The target was a DUF4325 domain-containing protein from Methylacidimicrobium.

Target sequence: MTHEFFMKELFGCFLADGDQANAFRFNEVEAKTSLGSLIVFDFEGVTNMTESFSNALFGNLAEDHPFDLIDRVRFKNCSPLIRGFLVSAVSHGIERGKRLARSE

Starting nanobody, numbered sequentially rather than by an antibody scheme: QVQLVESGGGLVQAGGSLRLSCAVSGRTFSLIIMGWFRQAPGKEREFVAGIWLDIRKTYVADSAKGRFTISRDNAKNSVYLQMDSLKPEDTALYYCAADGGDGTLFSISPSDFDYWGQGTQVTVSS

Computed backbone of the complex, before any changes:
Amino acid sequence: MTHEFFMKELFGCFLADGDQANAFRFNEVEAKTSLGSLIVFDFEGVTNMTESFSNALFGNLAEDHPFDLIDRVRFKNCSPLIRGFLVSAVSHGIERGKRLARSE
Amino acid sequence: QVQLVESGGGLVQAGGSLRLSCAVSGRTFSLIIMGWFRQAPGKEREFVAGIWLDIRKTYVADSAKGRFTISRDNAKNSVYLQMDSLKPEDTALYYCAADGGDGTLFSISPSDFDYWGQGTQVTVSS
């Protein structure tokens, strides 16, 4: 089953609130990926994002569930600015998860 | 609508270097990611390195980390793979590939890429 999240409708055009992002990740995103659902994040109309928001949602998802992110999560209608935040948050999250596993 | 042409392959001794080039033509505005794959005889095509065309960031497979570098020349519509410290196990047919926006943030599977070149052979002798 595919779930689409229209980020502007959920959070407005400026994705800034890390606490909202964290709650949404736990209550909506991880709940659905744990059931094998595909997730699409649609950024149409989103003009900016903070590191707080991007890390809380996408960084933590990548750290804790990198295979779910790679296999089940898609990102549409990203501006270069938004893609830059996503790539940074996901890259750091994946690296944090790898380092924790290696350093035991 | 998009054409990719690889060049720069050849025979090189272990420890040597090669630089592969991928010339990109056609409607390149829609492209999001470009990457390099390789396929050794009897093996599946495997990801080597990727670059996001709209930001200045790259990512590489663990097997290539520290040895291979992907880069882009915006003025020439070209993507490069610099391969250093080559080993016999790097011997393969190297493919350039492009992703026109299937939504994957880190495109690493061949199925994530819409356009492919014909490949250029790299042979590393011991």

All structures and binding outcomes described here were predicted by computation, and none was measured in an assay.

The first variant combined D102Y and F106Y in the binder's CDR3 loop. Asp102 had only grazed the target's Arg74, while Phe106 had rested on the helical target residues Val90 and Ser91. Owing to these substitutions, the complex was predicted to weaken, and the starting design remained the current lead. No reliable binding geometry emerged. A tyrosine hydroxyl may have been awkward to bury beside Val90, but either change could have been responsible.

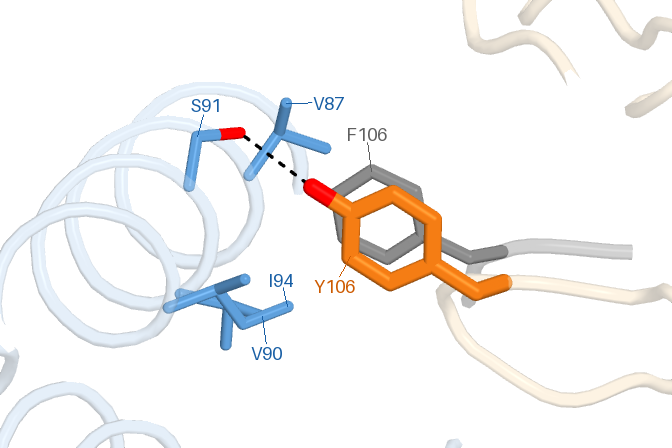
F106Y is shown with the old side chain in gray, the new one in orange, and target residues Val87, Val90, Ser91 and Ile94 in blue. These views use one predicted model apiece and draw its polar contacts as dashes; the discussion ignores those that don't recur across predictions.

L105M changed a CDR3 leucine that had nestled between the target's strand residue Phe75 and its helical Leu86, Val87 and Val90. This variant was predicted to be a weaker binder than the current lead, and it could not be placed with confidence. Methionine is also hydrophobic, so the loss suggested that the site preferred leucine's compact, branched shape to a longer, more flexible chain.

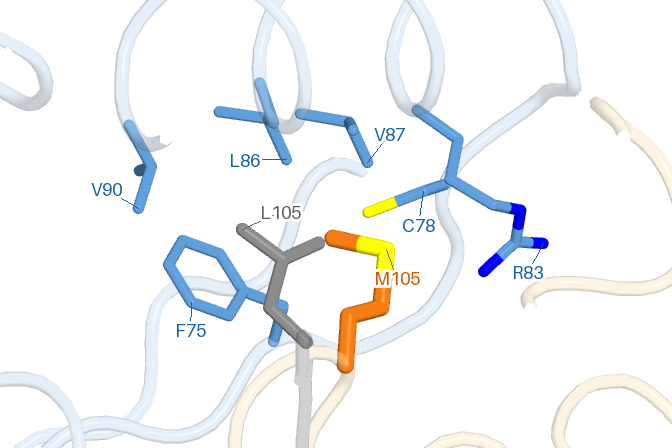
L105M is shown among target residues Phe75, Leu86, Val87 and Val90.

Next, I55L in CDR2 was paired with G103S in CDR3. Ile55 had lain against target Gly84 and Val87, and Gly103 had formed a backbone-to-backbone hydrogen bond with target Phe75. Modelling indicated greatly impaired binding, with no dependable pose. A side chain at 103 may have disturbed the backbone pairing, although leucine's different branching at 55 could also have mattered.

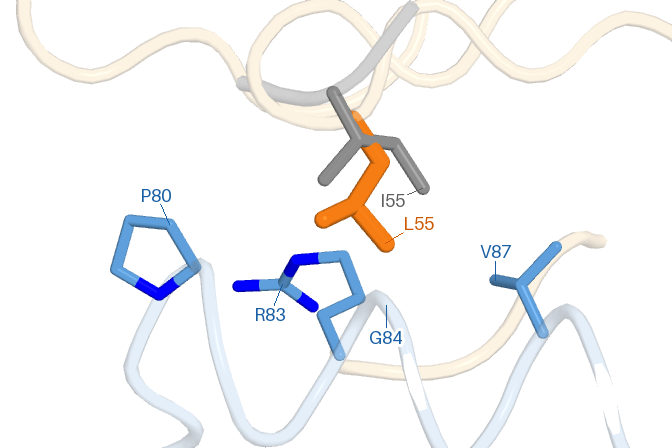
I55L is laid onto the earlier design's pose, beside target Pro80, Arg83, Gly84 and Val87.

I32Y in CDR1 came together with I55V. Ile32 had touched the target's Arg83, and Ile55 its Gly84 and Val87. With these substitutions the modelled complex strengthened, and the variant became the current lead. Tyr32 kept the Arg83 contact, while the shorter Val55 retained only Val87. The binder also shifted, bringing its Trp52 and Lys57 onto target Ser91 and its Phe106 onto target Ile70. The gain may have come from this reseating, and neither substitution could be credited alone.

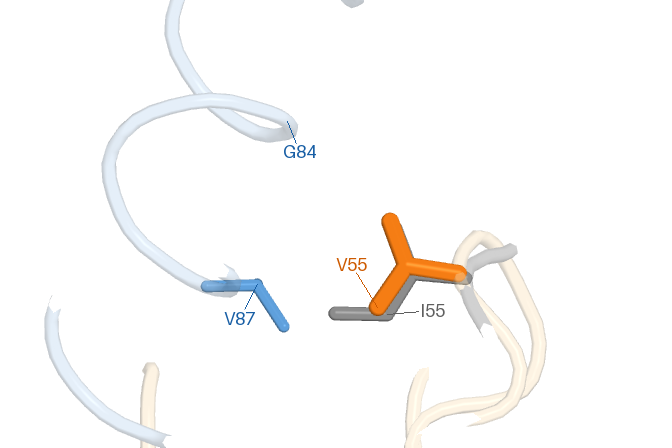
I55V is shown near target Gly84 and Val87, with the old binder laid onto the new pose.

On that background, Y32I was combined with S107G. Tyr32 had leaned on target Arg83, and Ser107 in CDR3 had just brushed target Ile70. The variant was expected to bind much more weakly than the current lead, and its position on the target was uncertain. Losing the aromatic ring, loosening CDR3 with a glycine, or both could have accounted for this.

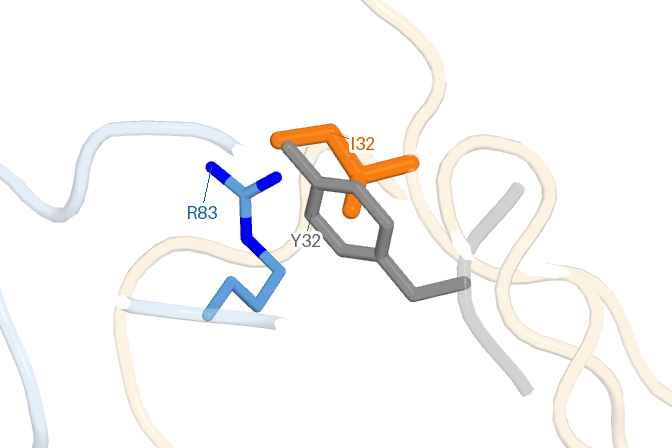
Y32I is shown beside target Arg83.

Another variant carried Y32P and L105N. Tyr32 had contacted the target's Arg83, while Leu105 in this lead had sat among target Phe75, Arg83, Leu86, Val87 and Val90. The prediction was for severely impaired binding, without a credible docked arrangement. Asparagine probably suited the largely nonpolar site poorly, since burying an amide costs its hydrogen bonds to water. Proline may also have distorted CDR1.

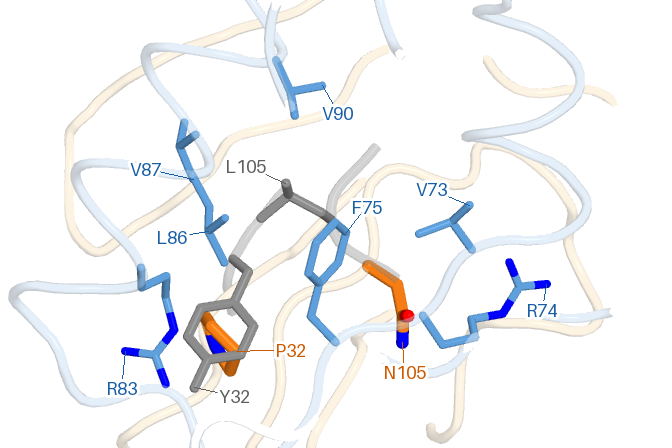
L105N and Y32P are shown with target Phe75, Arg83, Leu86, Val87 and Val90.

Y32I was then joined by F106K and I108G in CDR3. Tyr32 had met target Arg83, Phe106 had covered target Ile70, Val90, Ile94 and Leu100, and Ile108 had touched target Phe67 and Ile70. Owing to this combination, the computed complex weakened sharply, leaving no trustworthy contacts to inspect. A charge at 106 and no side chain at 108 plausibly spoiled the fit to a hydrophobic surface, though their effects could not be separated from that of Y32I.

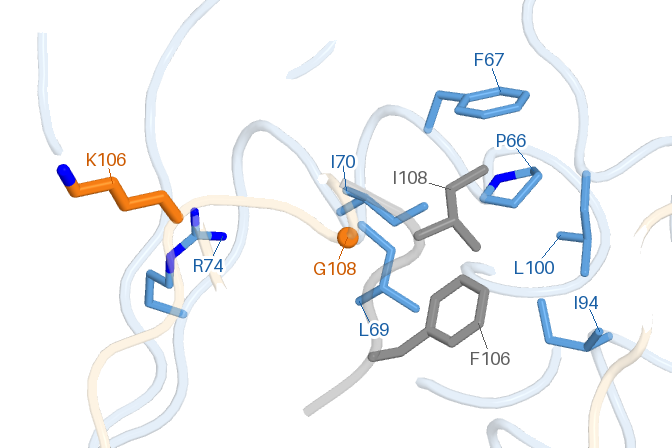
F106K and I108G are laid onto the earlier design's pose, near target Phe67, Ile70, Ile94 and Leu100.

Y32L, Y59F and L105Y altered one residue in each CDR. Tyr32 had rested on target Arg83, Tyr59 on target Leu100, and Leu105 between the target's Phe75 and the helix bearing Val87. This variant was modelled as a far weaker binder than the current lead, and no convincing pose was found. Tyrosine may have been too bulky and polar for the leucine site, but the other substitutions remained possible contributors.

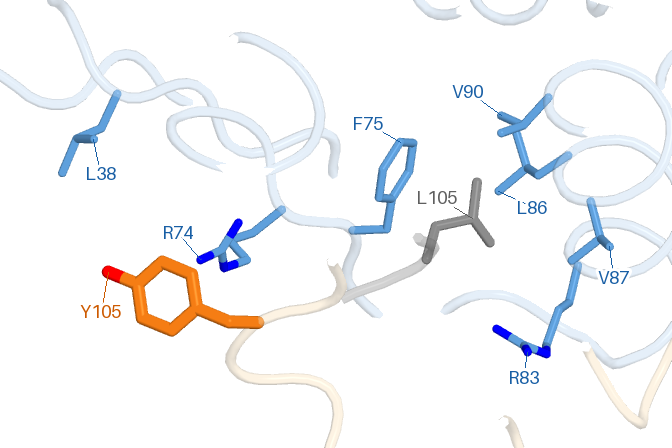
L105Y is laid onto the earlier design's pose, among target Phe75, Arg83, Leu86, Val87 and Val90.

The next combination was F29S, Y32I and D99R. Tyr32 had touched target Arg83, whereas Phe29 in CDR1 and Asp99 in CDR3 had made no persistent contact with the target. The calculation pointed to impaired binding, so the current lead stood. Ile32 still reached Arg83, but the binder moved. Its Lys57 gained target Val87, and its Asp102 met target Phe75 and hydrogen-bonded to the backbone of target Cys78. Meanwhile, its Trp52 and Lys57 left target Ser91, and its Leu105 left target Val90. The lost packing may have outweighed the gains.

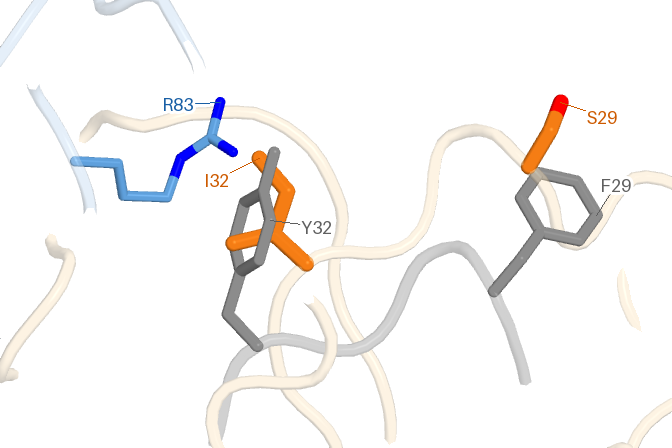
Y32I and F29S are shown with target Arg83.

T104K and L105F changed adjacent CDR3 residues. Thr104 had skimmed the target's Arg74, and Leu105 had occupied the hydrophobic site beside target Phe75. With this pair, the predicted complex became much weaker and had no well-defined geometry. Lysine may have been repelled by Arg74, and a rigid phenyl ring may have overfilled the space that held leucine.

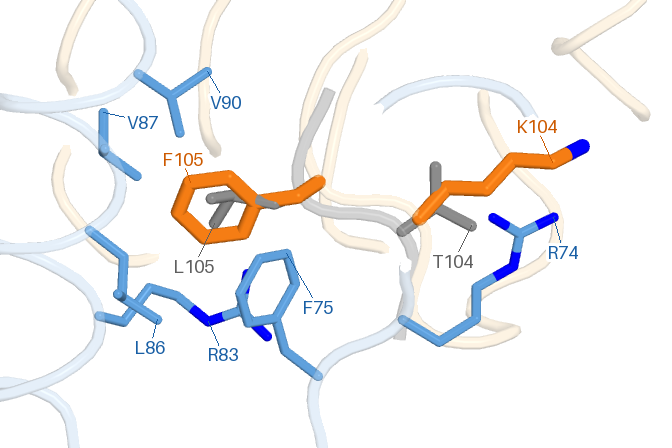
L105F and T104K are shown with target Arg74, Phe75, Leu86, Val87 and Val90.

Y32D and D54Y exchanged residue types between CDR1 and CDR2. Both original side chains had lain against target Arg83, with Asp54 also forming a salt bridge to it. The variant was predicted to bind far more weakly than the current lead and could not be docked reliably. Composition was unchanged, which suggested that the placement of the acid and the ring around Arg83 mattered.

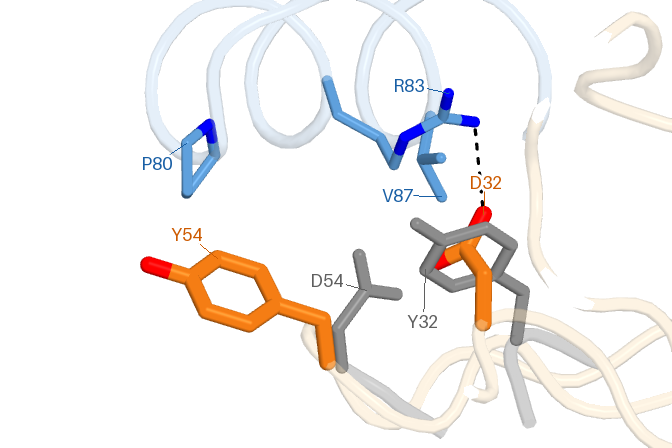
Y32D and D54Y are shown near target Pro80, Arg83 and Val87.

W52M and K57Y in CDR2 were tried with F106I. Trp52 had spanned target Val87, Val90 and Ser91, Lys57 had touched Ser91, and Phe106 had covered target Ile70, Val90, Ile94 and Leu100. The model reported impaired binding. In a shifted pose, Tyr57 kept Ser91 and gained packing and a hydrogen bond with target Glu95. However, Met52 lost Val90, and Ile106 only grazed target Leu69, Ile70, Val90 and Ile94. The new polar contact apparently could not repay the loss of broad aromatic surfaces.

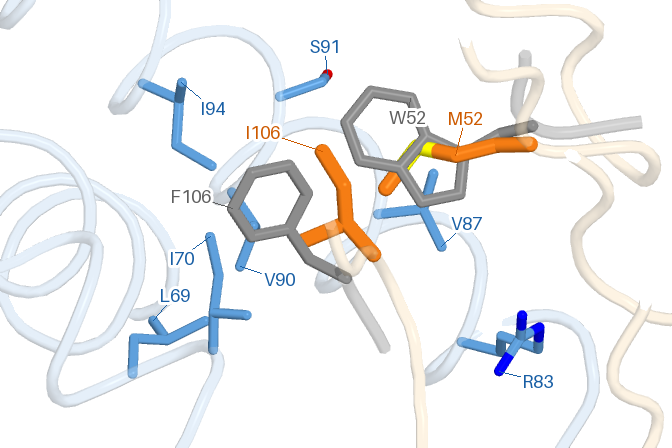
F106I and W52M are shown with target Ile70, Val87, Val90, Ser91 and Ile94.

F29S and D99R appeared again, this time with V55I. Phe29 and Asp99 had lacked lasting target contacts, and Val55 had touched only target Val87. Owing to these substitutions, the complex was predicted to strengthen, and the variant became the current lead. Ser29 and Arg99 made no steady contacts either, but Ile55 spread across target Pro80, Arg83, Gly84 and Val87. As the binder shifted, its Trp52 reached Arg83, its Asp54 reached Pro80, and its Gly101 backbone hydrogen-bonded to Arg83. Its Tyr32 left Arg83, and its Trp52 and Lys57 left target Ser91. Fuller coverage of the helix was a plausible reason. Since F29S and D99R had also occurred in a losing variant, the residues at 32 and 55 evidently mattered.

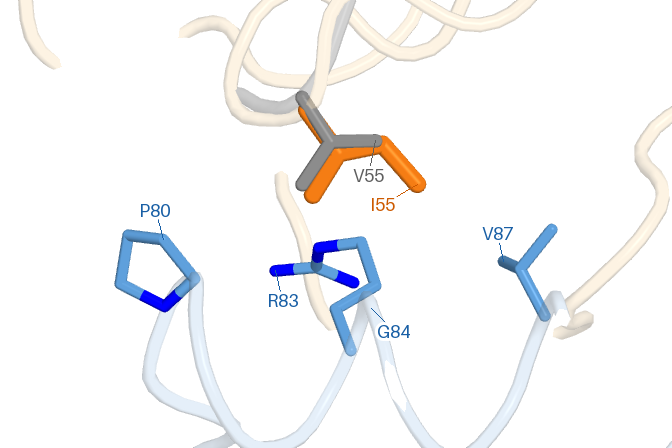
V55I is shown near target Pro80, Arg83, Gly84 and Val87, with the old binder laid onto the new pose.

F113Y added a hydroxyl near the end of CDR3, where Phe113 had made no consistent contact with the target. This variant was computed to be a stronger binder than the current lead and replaced it. Tyr113 had no steady target partner either, so the contacts did not explain the gain.

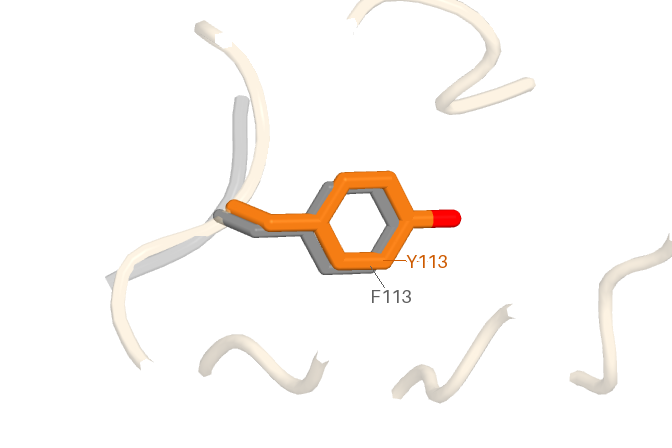
F113Y is shown with no target residue close enough to be drawn.

T104D replaced the CDR3 threonine that, in this lead, had rested against target Arg74. Modelling gave greatly impaired binding and no secure pose. An acid beside an arginine might have been expected to form a salt bridge, but proximity does not guarantee suitable geometry. Threonine's beta-branching favors an extended backbone and may have helped the loop lie along the target's strand.

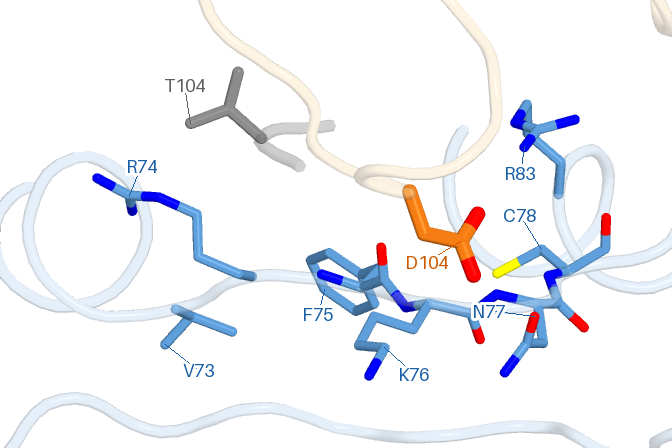
T104D is laid onto the earlier design's pose, beside target Val73, Arg74, Phe75 and Lys76.

G103N changed the glycine whose backbone had hydrogen-bonded to that of target Phe75. With this substitution alone, the modelled complex weakened greatly, and its arrangement was unresolved. Together with the earlier serine-containing variant, this suggested that the position lacked room for a side chain or needed backbone angles most accessible to glycine.

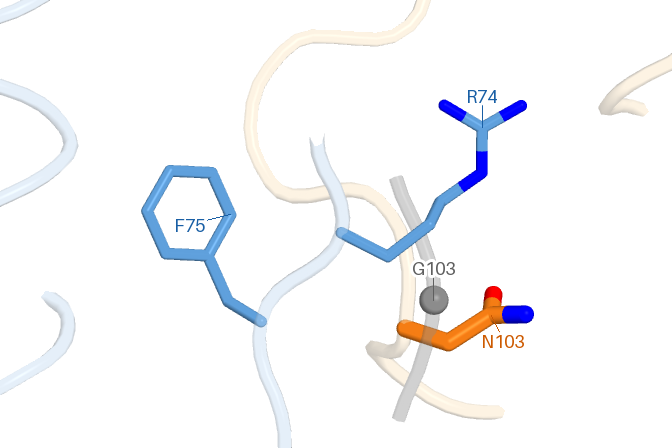
G103N is shown beside target Arg74 and Phe75.

T104E placed a longer acid where Thr104 had contacted target Arg74. The variant was predicted to be a much weaker binder than the current lead, again without a reliable pose. Extra reach did not rescue a negative charge, and a variant containing lysine here had also fared badly, so a compact, neutral residue seemed preferable.

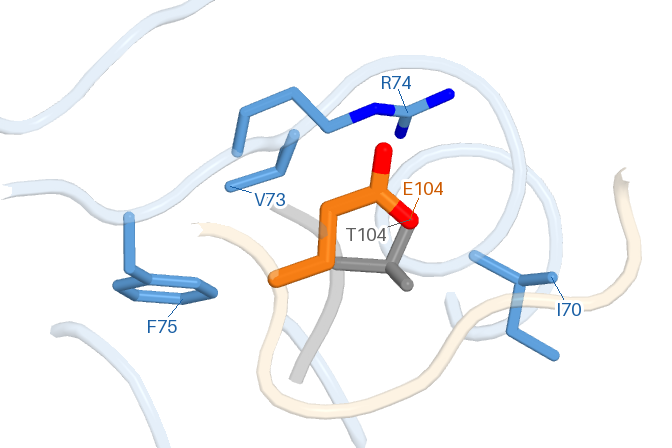
T104E is shown near target Ile70, Val73, Arg74 and Phe75.

The best design overall was the lead established by F113Y. It carried F29S, I32Y, D99R and F113Y, with position 55 restored to isoleucine. It was predicted to bind far better than the start, although confidence in its interface was only moderate. None of the changed residues steadily touched the target in this complex, so their benefit was presumably indirect, perhaps through loop shape.

Final sequence: QVQLVESGGGLVQAGGSLRLSCAVSGRTSSLYIMGWFRQAPGKEREFVAGIWLDIRKTYVADSAKGRFTISRDNAKNSVYLQMDSLKPEDTALYYCAARGGDGTLFSISPSDYDYWGQGTQVTVSS

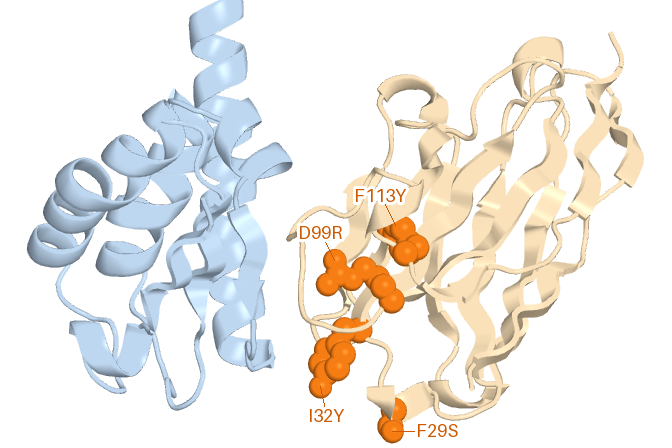
The whole final complex is shown with the target pale blue, the binder pale orange, and side chains that differ from the start as orange spheres.

The predictions favored a binder that engaged both a helix and a strand of this target. In CDR2, that meant a broad aromatic Trp52 over target Arg83 and Val87, an acidic Asp54 paired with Arg83, and a branched, hydrophobic Ile55 over target Pro80 and Gly84. In CDR3, the Gly101 backbone bonded to target Arg83, and Asp102 touched target Lys76 and bonded to the backbone of target Asn77. Gly103 paired with the backbone of target Phe75, while a small, neutral Thr104 lay against target Arg74. Leu105 filled the hydrophobic site between strand and helix, and an aromatic Phe106 covered target Val90 and Ser91.

Single substitutions gave the clearest guidance, with the predictions favoring tyrosine at binder position 113 and disfavoring asparagine at 103, acids at 104 and even methionine at 105. Combined substitutions argued more tentatively for keeping the binder's Tyr32, and against polar or aromatic residues at 105, moving the acid from 54, or stripping hydrophobic bulk from 52, 106 and 108.